Engineer: This site mixes acidic and greasy side chains on a helical surface, beside a loop rich in glutamine. How does a nanobody cover the greasy parts without stranding the charges? The target is the exodeoxyribonuclease 7 small subunit from Corynebacterium nuruki.

Target sequence: MTEPTQQQTFRPLDDLSYEQARDELVEVVKILELGQMSLDESLRYWERGEELAAYCGRYLDGASKKVEEALARRDGEGQGREQGPEQGQA

Starting nanobody: QVQLQESGGGLVQAGGSLRLSCAASERLLNLLAMGWFRQAPGREREFLAQIRIYTDSKYYAESVKDRTTISRDNAKNTVYLEMNNLNADDTGIYFCAASKILSYGPADDYDYWGQGTQVTVSS

Predicted complex (target, then binder):
């Protein structure tokens, strides 16, 4: 217990909202930058940071794609259009 | 190795407020999280609040979030708990806890505990 540090178990990425993953990424970066830990602990946090960064990137790419698809569907519903990206039609 | 000492407990009138302090034996920046718990007689420890040291993010149990504030003073290596509008159900021993790993809330995530300070709410 006192000699060995408690082993870190990370919450599954699928259980995190984008905001939660972003906030945890910020925390992990600060822990790596300023924290004092063993090499093994540092590697675990570093890997987690990479996973969080990738998750946030994929999430943002997915959100961007959903916006593009929503705009295309509004054009396809026989509605307005060139006025503003969200209101595709008429 | 982290030693935690709570203070500020005692007798408080119903409807009143309390402010507890938890002094750590190390710099707060050597920790990742600090939390407050309480235990009424014959009951299990109950999570109240957590502060994440490097981000200053604060989390509260739903039952007390509207009247509870956690804060810290890095220069004094101290974390505080303020709670308003006290009632008899707030009577118990209040514990400070600390973690050197990323904590998601439950008591098992904390390796270091203070001795506790008694808070008694009277009418």
């Amino acid at each position: 217990m006192t000699e060995p540090t408690q082993q870190q178990t990370f919450r599954p990425l699928d259980d995190l909202s984008y905001e939660q993953a972003r906030d945890e990424l910020v925390e992990v970066v600060k822990i790596l930058e300023l924290g004092q830990m063993s090499l093994d602990e540092s590697l675990r946090y570093w890997e987690r940071g990479e996973e969080l960064a990738a998750y946030c990137g994929r999430y943002l790419d997915g959100a961007s794609k959903k916006v593009e698809e929503a705009l295309a569907r509004r054009d396809g519903e026989g509605q307005g259009r060139e006025q503003g990206p969200e209101q595709g039609q008429a | 190795q982290v030693q935690l000492q709570e203070s500020g407990g005692g007798l408080v009138q119903a409807g009143g407020s309390l402010r507890l302090s938890c002094a750590a034996s190390e710099r707060l920046l050597n920790l990742l999280a600090m939390g407050w718990f309480r235990q009424a007689p014959g009951r299990e420890r109950e999570f109240l609040a957590q502060i994440r040291i490097y981000t200053d993010s604060k989390y509260y149990a739903e039952s007390v979030k509207d009247r509870t504030t956690i804060s810290r003073d890095n220069a004094k290596n101290t974390v505080y708990l303020e709670m308003n509008n006290l009632n008899a159900d707030d009577t118990g021993i209040y514990f400070c806890a600390a973690s050197k790993i990323l904590s998601y809330g439950p008591a098992d995530d904390y390796d270091y505990w203070g001795q506790g300070t008694q808070v008694t709410v009277s009418s």

Analyst: The structures and all effects on binding here come from computational prediction, not measurement. Numbering runs sequentially along each chain, without an antibody scheme.

Engineer: In the nanobody's CDR2, T55 rests against the target's V26 and E27. What does T55A do?

Analyst: It ranks far better and becomes the baseline. A55 sits against target D23, while binder S57 gains a hydrogen bond to D23 and Y59 reaches target Q20. The smaller side chain probably lets CDR2 settle against the helix.

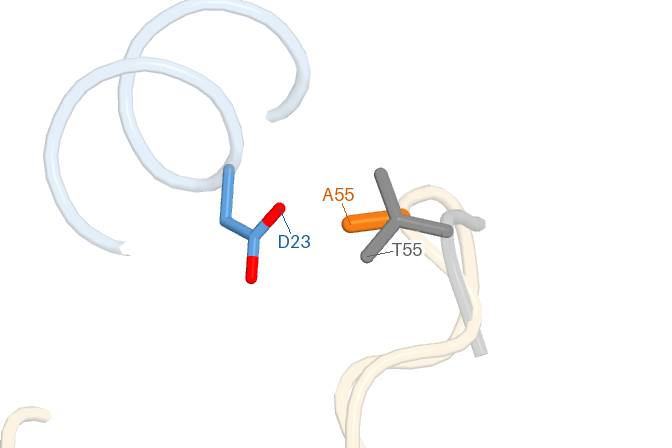
T55A beside target D23, with the old side chain gray, the new one orange and target residues blue. In every panel, a dashed line is a polar contact in that particular model; a bond that most other predictions lack is treated as absent in the text.

Engineer: What about S57N, L102W and Y104N together? S57 bonds to D23. In CDR3, L102 touches target Q8, F10, E24, E27, I31 and Y45, while Y104 touches R11 and hydrogen-bonds to E24.

Analyst: This candidate ranks far worse, with no reliable binding arrangement. Tryptophan may crowd the site and asparagine may fall short of E24, but the effects cannot be separated.

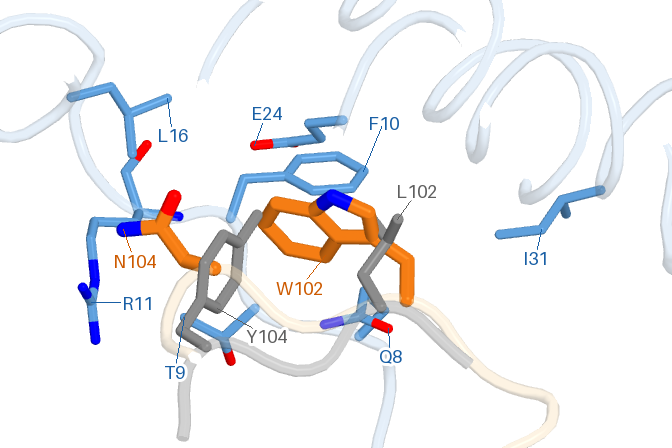
L102W and Y104N overlaid on the earlier pose, near target Q8, F10, R11, E24 and I31.

Engineer: G105 in CDR3 has no consistent target contact. How does G105D fare?

Analyst: The predicted effect is strongly negative. D105 finds no partner, Y59 leaves Q20, and L102 loses its backbone hydrogen bond to Q8. Replacing flexible glycine may disturb the loop in this setting.

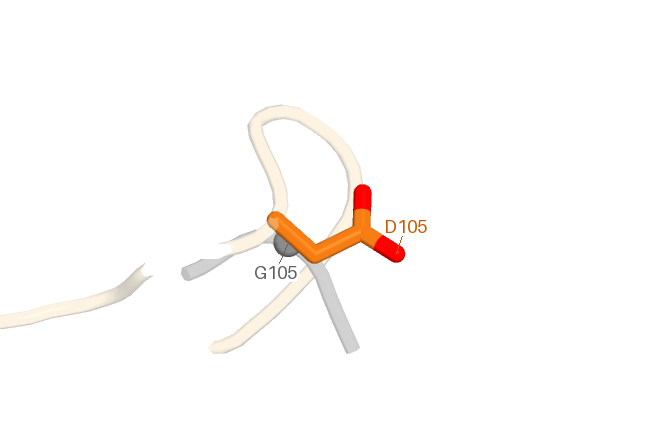
G105D, with no target residue close enough to draw.

Engineer: Take L28T, I53L, Y54L and D111N. Of these binder residues, only Y54 holds a contact, with target K30.

Analyst: They rank much lower. L54 spreads across K30, I31 and L34, but the nanobody shifts, breaking the salt bridge from its R52 to E27 and the S57 bond to D23. Those polar losses may outweigh the added packing.

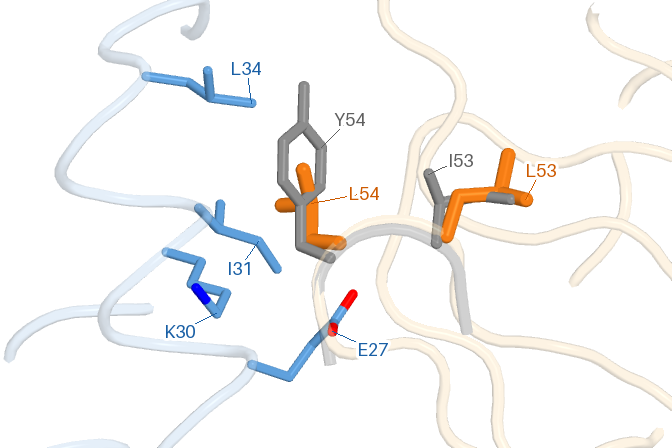
Y54L and I53L, with target E27, K30, I31 and L34.

Engineer: Y59 lies against Q20 and hydrogen-bonds to D23. What happens with Y59V?

Analyst: It is predicted to weaken binding. Valine makes neither contact, presumably because it is short and lacks a hydroxyl.

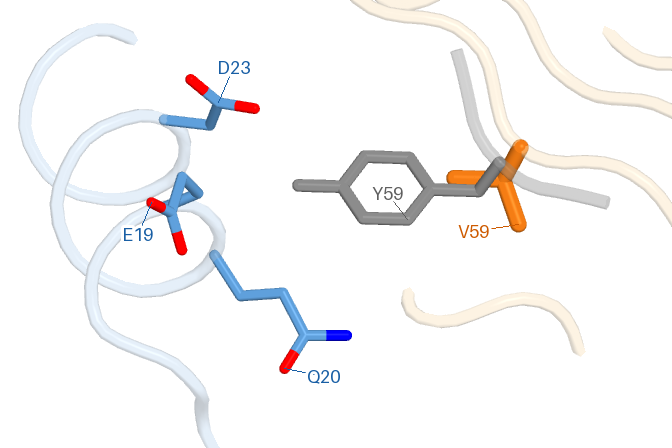
Y59V near target E19, Q20 and D23.

Engineer: And A55V, L102V and P106V? A55 touches D23, L102 nestles among Q8, F10, E24, I31 and their neighbors, and P106 grazes R11.

Analyst: That candidate ranks far lower. V55 adds V26 and V106 loses R11. V102 keeps the backbone bond to Q8 but packs only against E24, so underfilling this spot is one plausible cause.

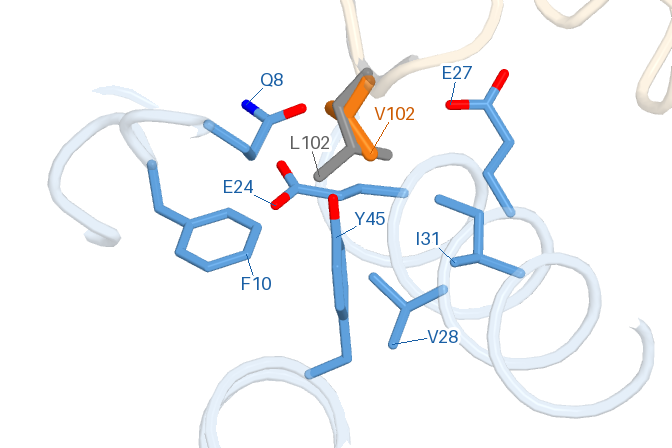
L102V among target Q8, F10, E24, I31 and Y45.

Engineer: What does Y59L do where tyrosine meets Q20 and D23?

Analyst: It is predicted to bind much worse. Leucine also loses both contacts, suggesting that greasy bulk cannot replace tyrosine's reach and hydrogen bond.

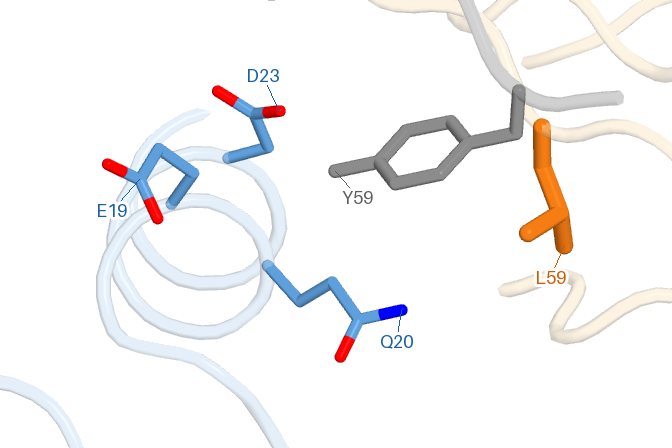
Y59L near target Q20 and D23.

Engineer: In CDR1, L32 leans on target I31. What about L32F?

Analyst: The ranking is essentially unchanged, so leucine stays. The ring touches E27, K30, I31 and L34, yet the wider coverage brings no predicted benefit.

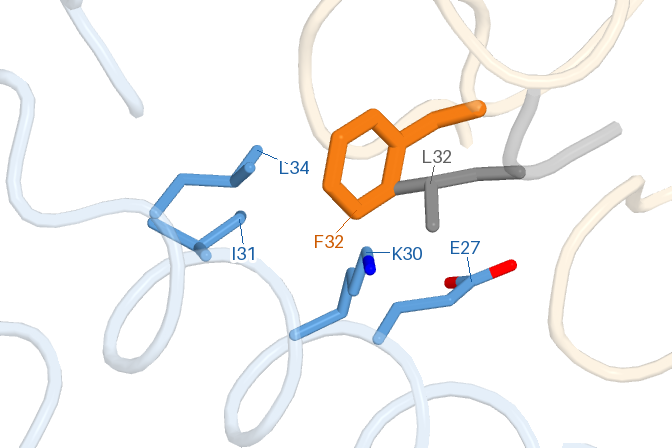
L32F with target E27, K30, I31 and L34.

Engineer: How about Y59G, removing the side chain that meets Q20 and D23?

Analyst: It ranks far worse. Both contacts vanish again, which points to the loss of tyrosine as the shared problem, though it doesn't explain why valine costs less.

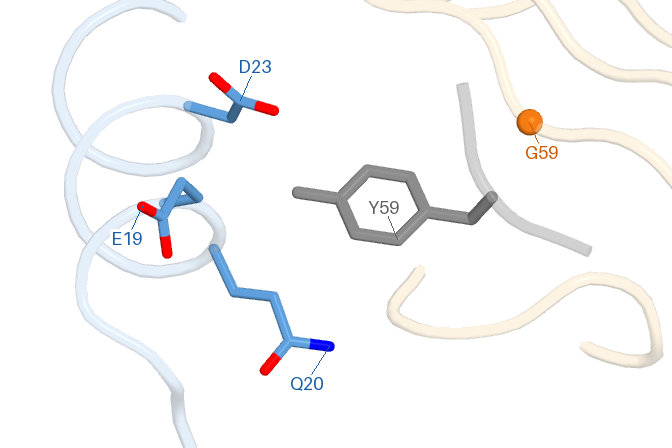
Y59G near target Q20 and D23.

Engineer: S57 hydrogen-bonds to D23. What does S57N do alone?

Analyst: It ranks lower. Asparagine keeps the bond and presses against D23, while L102 loses E27. The larger group may nudge the interface, but the contacts give no clear explanation.

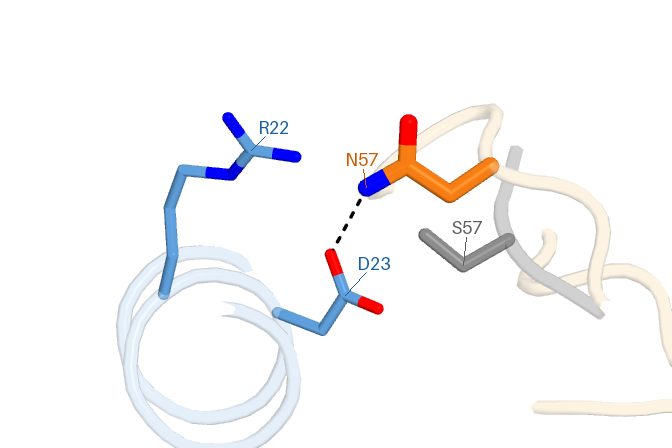
S57N beside target R22 and D23.

Engineer: Consider L29S, L102I and D111N. Binder L29 and D111 have no regular partners, while L102 touches Q8, F10, E24, E27, I31 and Y45.

Analyst: Together they are predicted to strengthen binding, and all three enter the baseline. I102 retains the Q8 backbone bond and packing against Q8, E24 and I31, and Y104 picks up F10. S29 and N111 make no lasting contact. Isoleucine may fit well, or losing a negative charge may help near this acidic target, but no mutation is isolated.

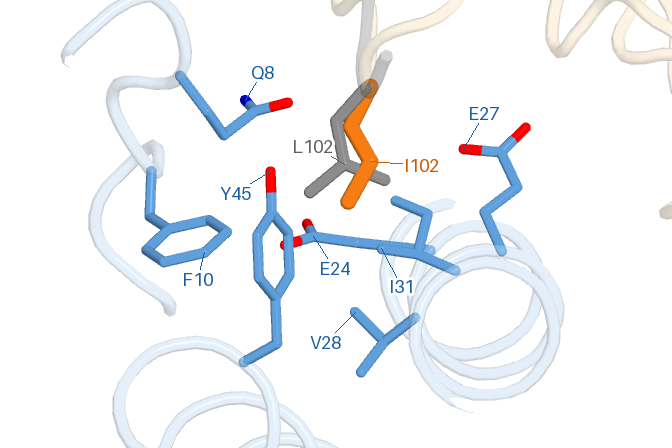
L102I among target Q8, F10, E24 and I31.

Engineer: What about L32I, K100Y and D109E? L32 now touches E27 and I31, while binder K100 and D109 have no stable contacts.

Analyst: The predicted effect is neutral, and the baseline stands. I32 keeps the same partners, Y100 brushes I31, and E109 forms a salt bridge with R11. A new charge pair need not improve the ranking, perhaps because water competes for it.

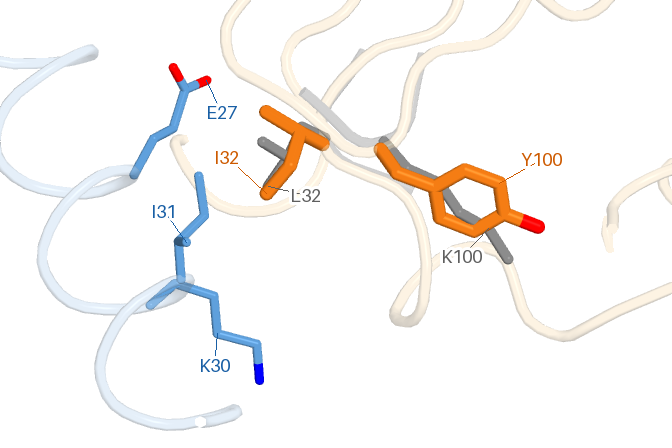
L32I and K100Y, with target E27, K30 and I31.

Engineer: Take Y54W, I102V and Y104M. Y54 touches K30, and I102 touches Q8, E24 and I31. Y104 lies against F10, R11, L16 and E24, hydrogen-bonding to E24 and the R11 backbone.

Analyst: They are predicted to weaken binding greatly. The nanobody shifts, and although W54 covers more helix, V102 and M104 pack only against E24. Methionine cannot replace tyrosine's hydrogen bonds, a likely part of the cost.

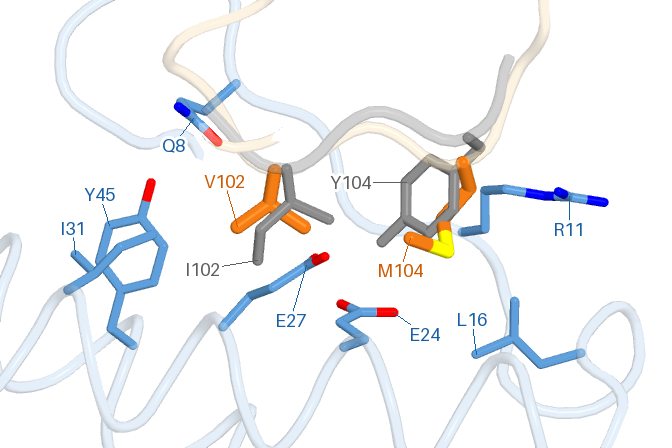
Y104M and I102V near target Q8, R11, L16, E24 and I31.

Engineer: And L32I, Y54V, G105D and P106N? L32 touches E27 and I31, Y54 touches K30, G105 has no partner, and P106 skims R11.

Analyst: This candidate ranks higher, and all four carry forward. I32 keeps its contacts, V54 sits against V26, E27 and K30, and N106 has no partner. D105 now forms a salt bridge with R11, unlike when G105D comes alone. Replacing the neighboring proline may free the loop to allow this, though the gain belongs to the whole set.

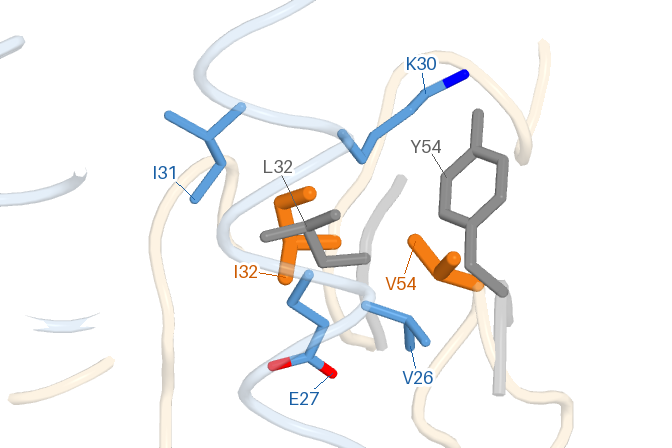
L32I and Y54V against target V26, E27, K30 and I31.

Engineer: S99 in CDR3 makes no sustained target contact. What does S99R do?

Analyst: It ranks much worse. Arginine gains no partner, and V54 loses E27. Its bulk may disturb the loop, but the contacts say little about so large a drop.

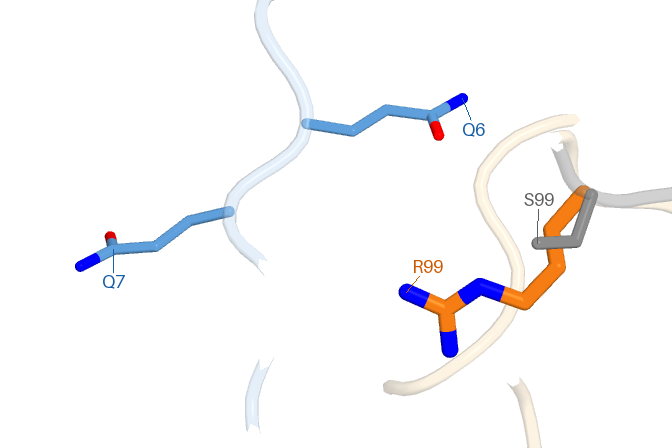
S99R near target Q6 and Q7.

Engineer: What about A55V, Y59N, Y104I and N106I? A55 touches D23, Y59 meets Q20 and D23, Y104 bonds to R11 and E24, and N106 has no partner.

Analyst: The predicted effect is heavily negative. V55 adds V26, but N59, I104 and I106 hold no contacts, and S57 lets go of D23. Losing both tyrosines probably matters, though the mutations are confounded.

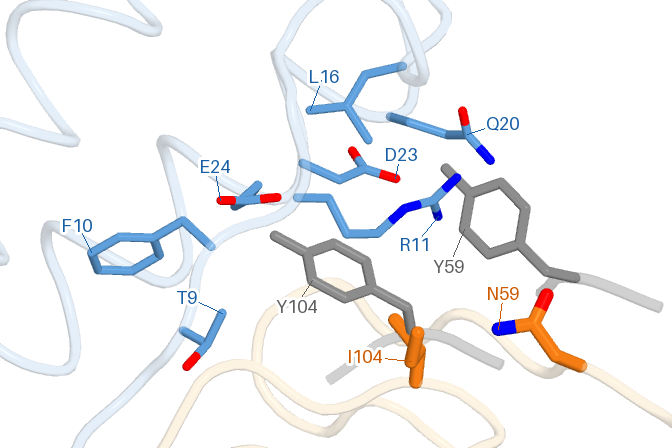
Y104I and Y59N, with target R11, Q20, D23 and E24.

Engineer: K100 only grazes target Q6 and I31. How does K100Y fare alone?

Analyst: It ranks about level, so lysine stays. Tyrosine just brushes I31, suggesting a peripheral position.

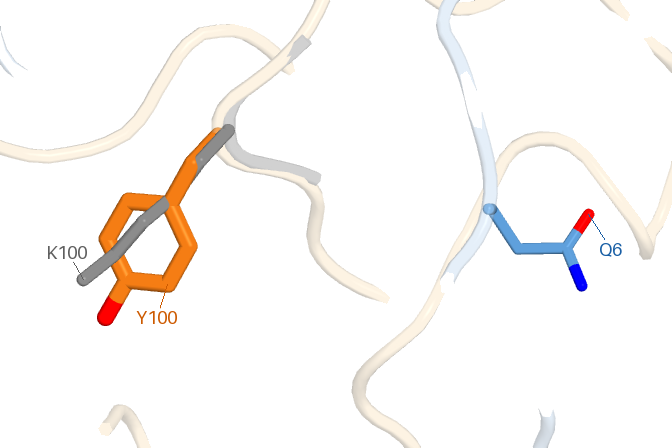
K100Y near target Q6.

Engineer: Which design comes out best overall?

Analyst: The one carrying L29S, L32I, Y54V, T55A, L102I, G105D, P106N and D111N. It ranks far above the start, with a confidently predicted interface.

Final nanobody: QVQLQESGGGLVQAGGSLRLSCAASERLSNLIAMGWFRQAPGREREFLAQIRIVADSKYYAESVKDRTTISRDNAKNTVYLEMNNLNADDTGIYFCAASKIISYDNADDYNYWGQGTQVTVSS

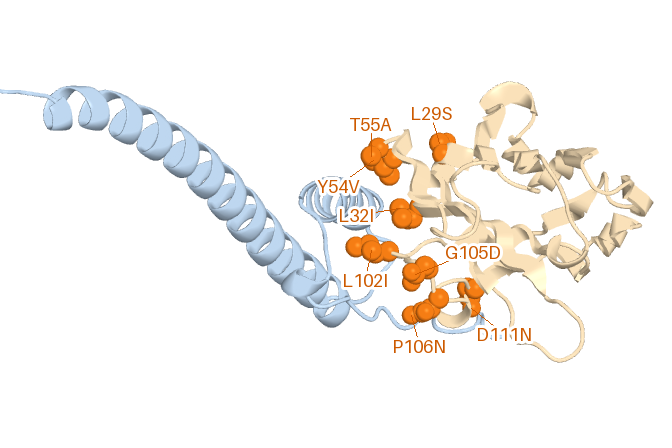
The final complex, with the target pale blue, the binder pale orange and changed side chains as orange spheres.

Engineer: What does this target want from a binder?

Analyst: The predictions favor polar partners for its acidic helix: binder S57 and Y59 for D23, Y104 for E24, and R52 for E27. Between them they favor compact nonpolar side chains, with alanine at 55 and, as part of combined changes, valine at 54. Binder position 102 suits isoleucine or leucine, packing against target I31 and E24 while its backbone bonds to Q8. Target R11 takes a backbone hydrogen bond from Y104 and, in a suitable loop, a salt bridge from D105. Binder positions 32 and 100 tolerate the substitutions seen here.

The predictions disfavor replacing Y59, asparagine at 57, arginine at 99, and G105D alone. Every combination that replaces Y104 or puts valine at 102 also ranks far lower. Extra contacts are no guarantee of better predicted binding, especially when they come at the expense of these polar anchors.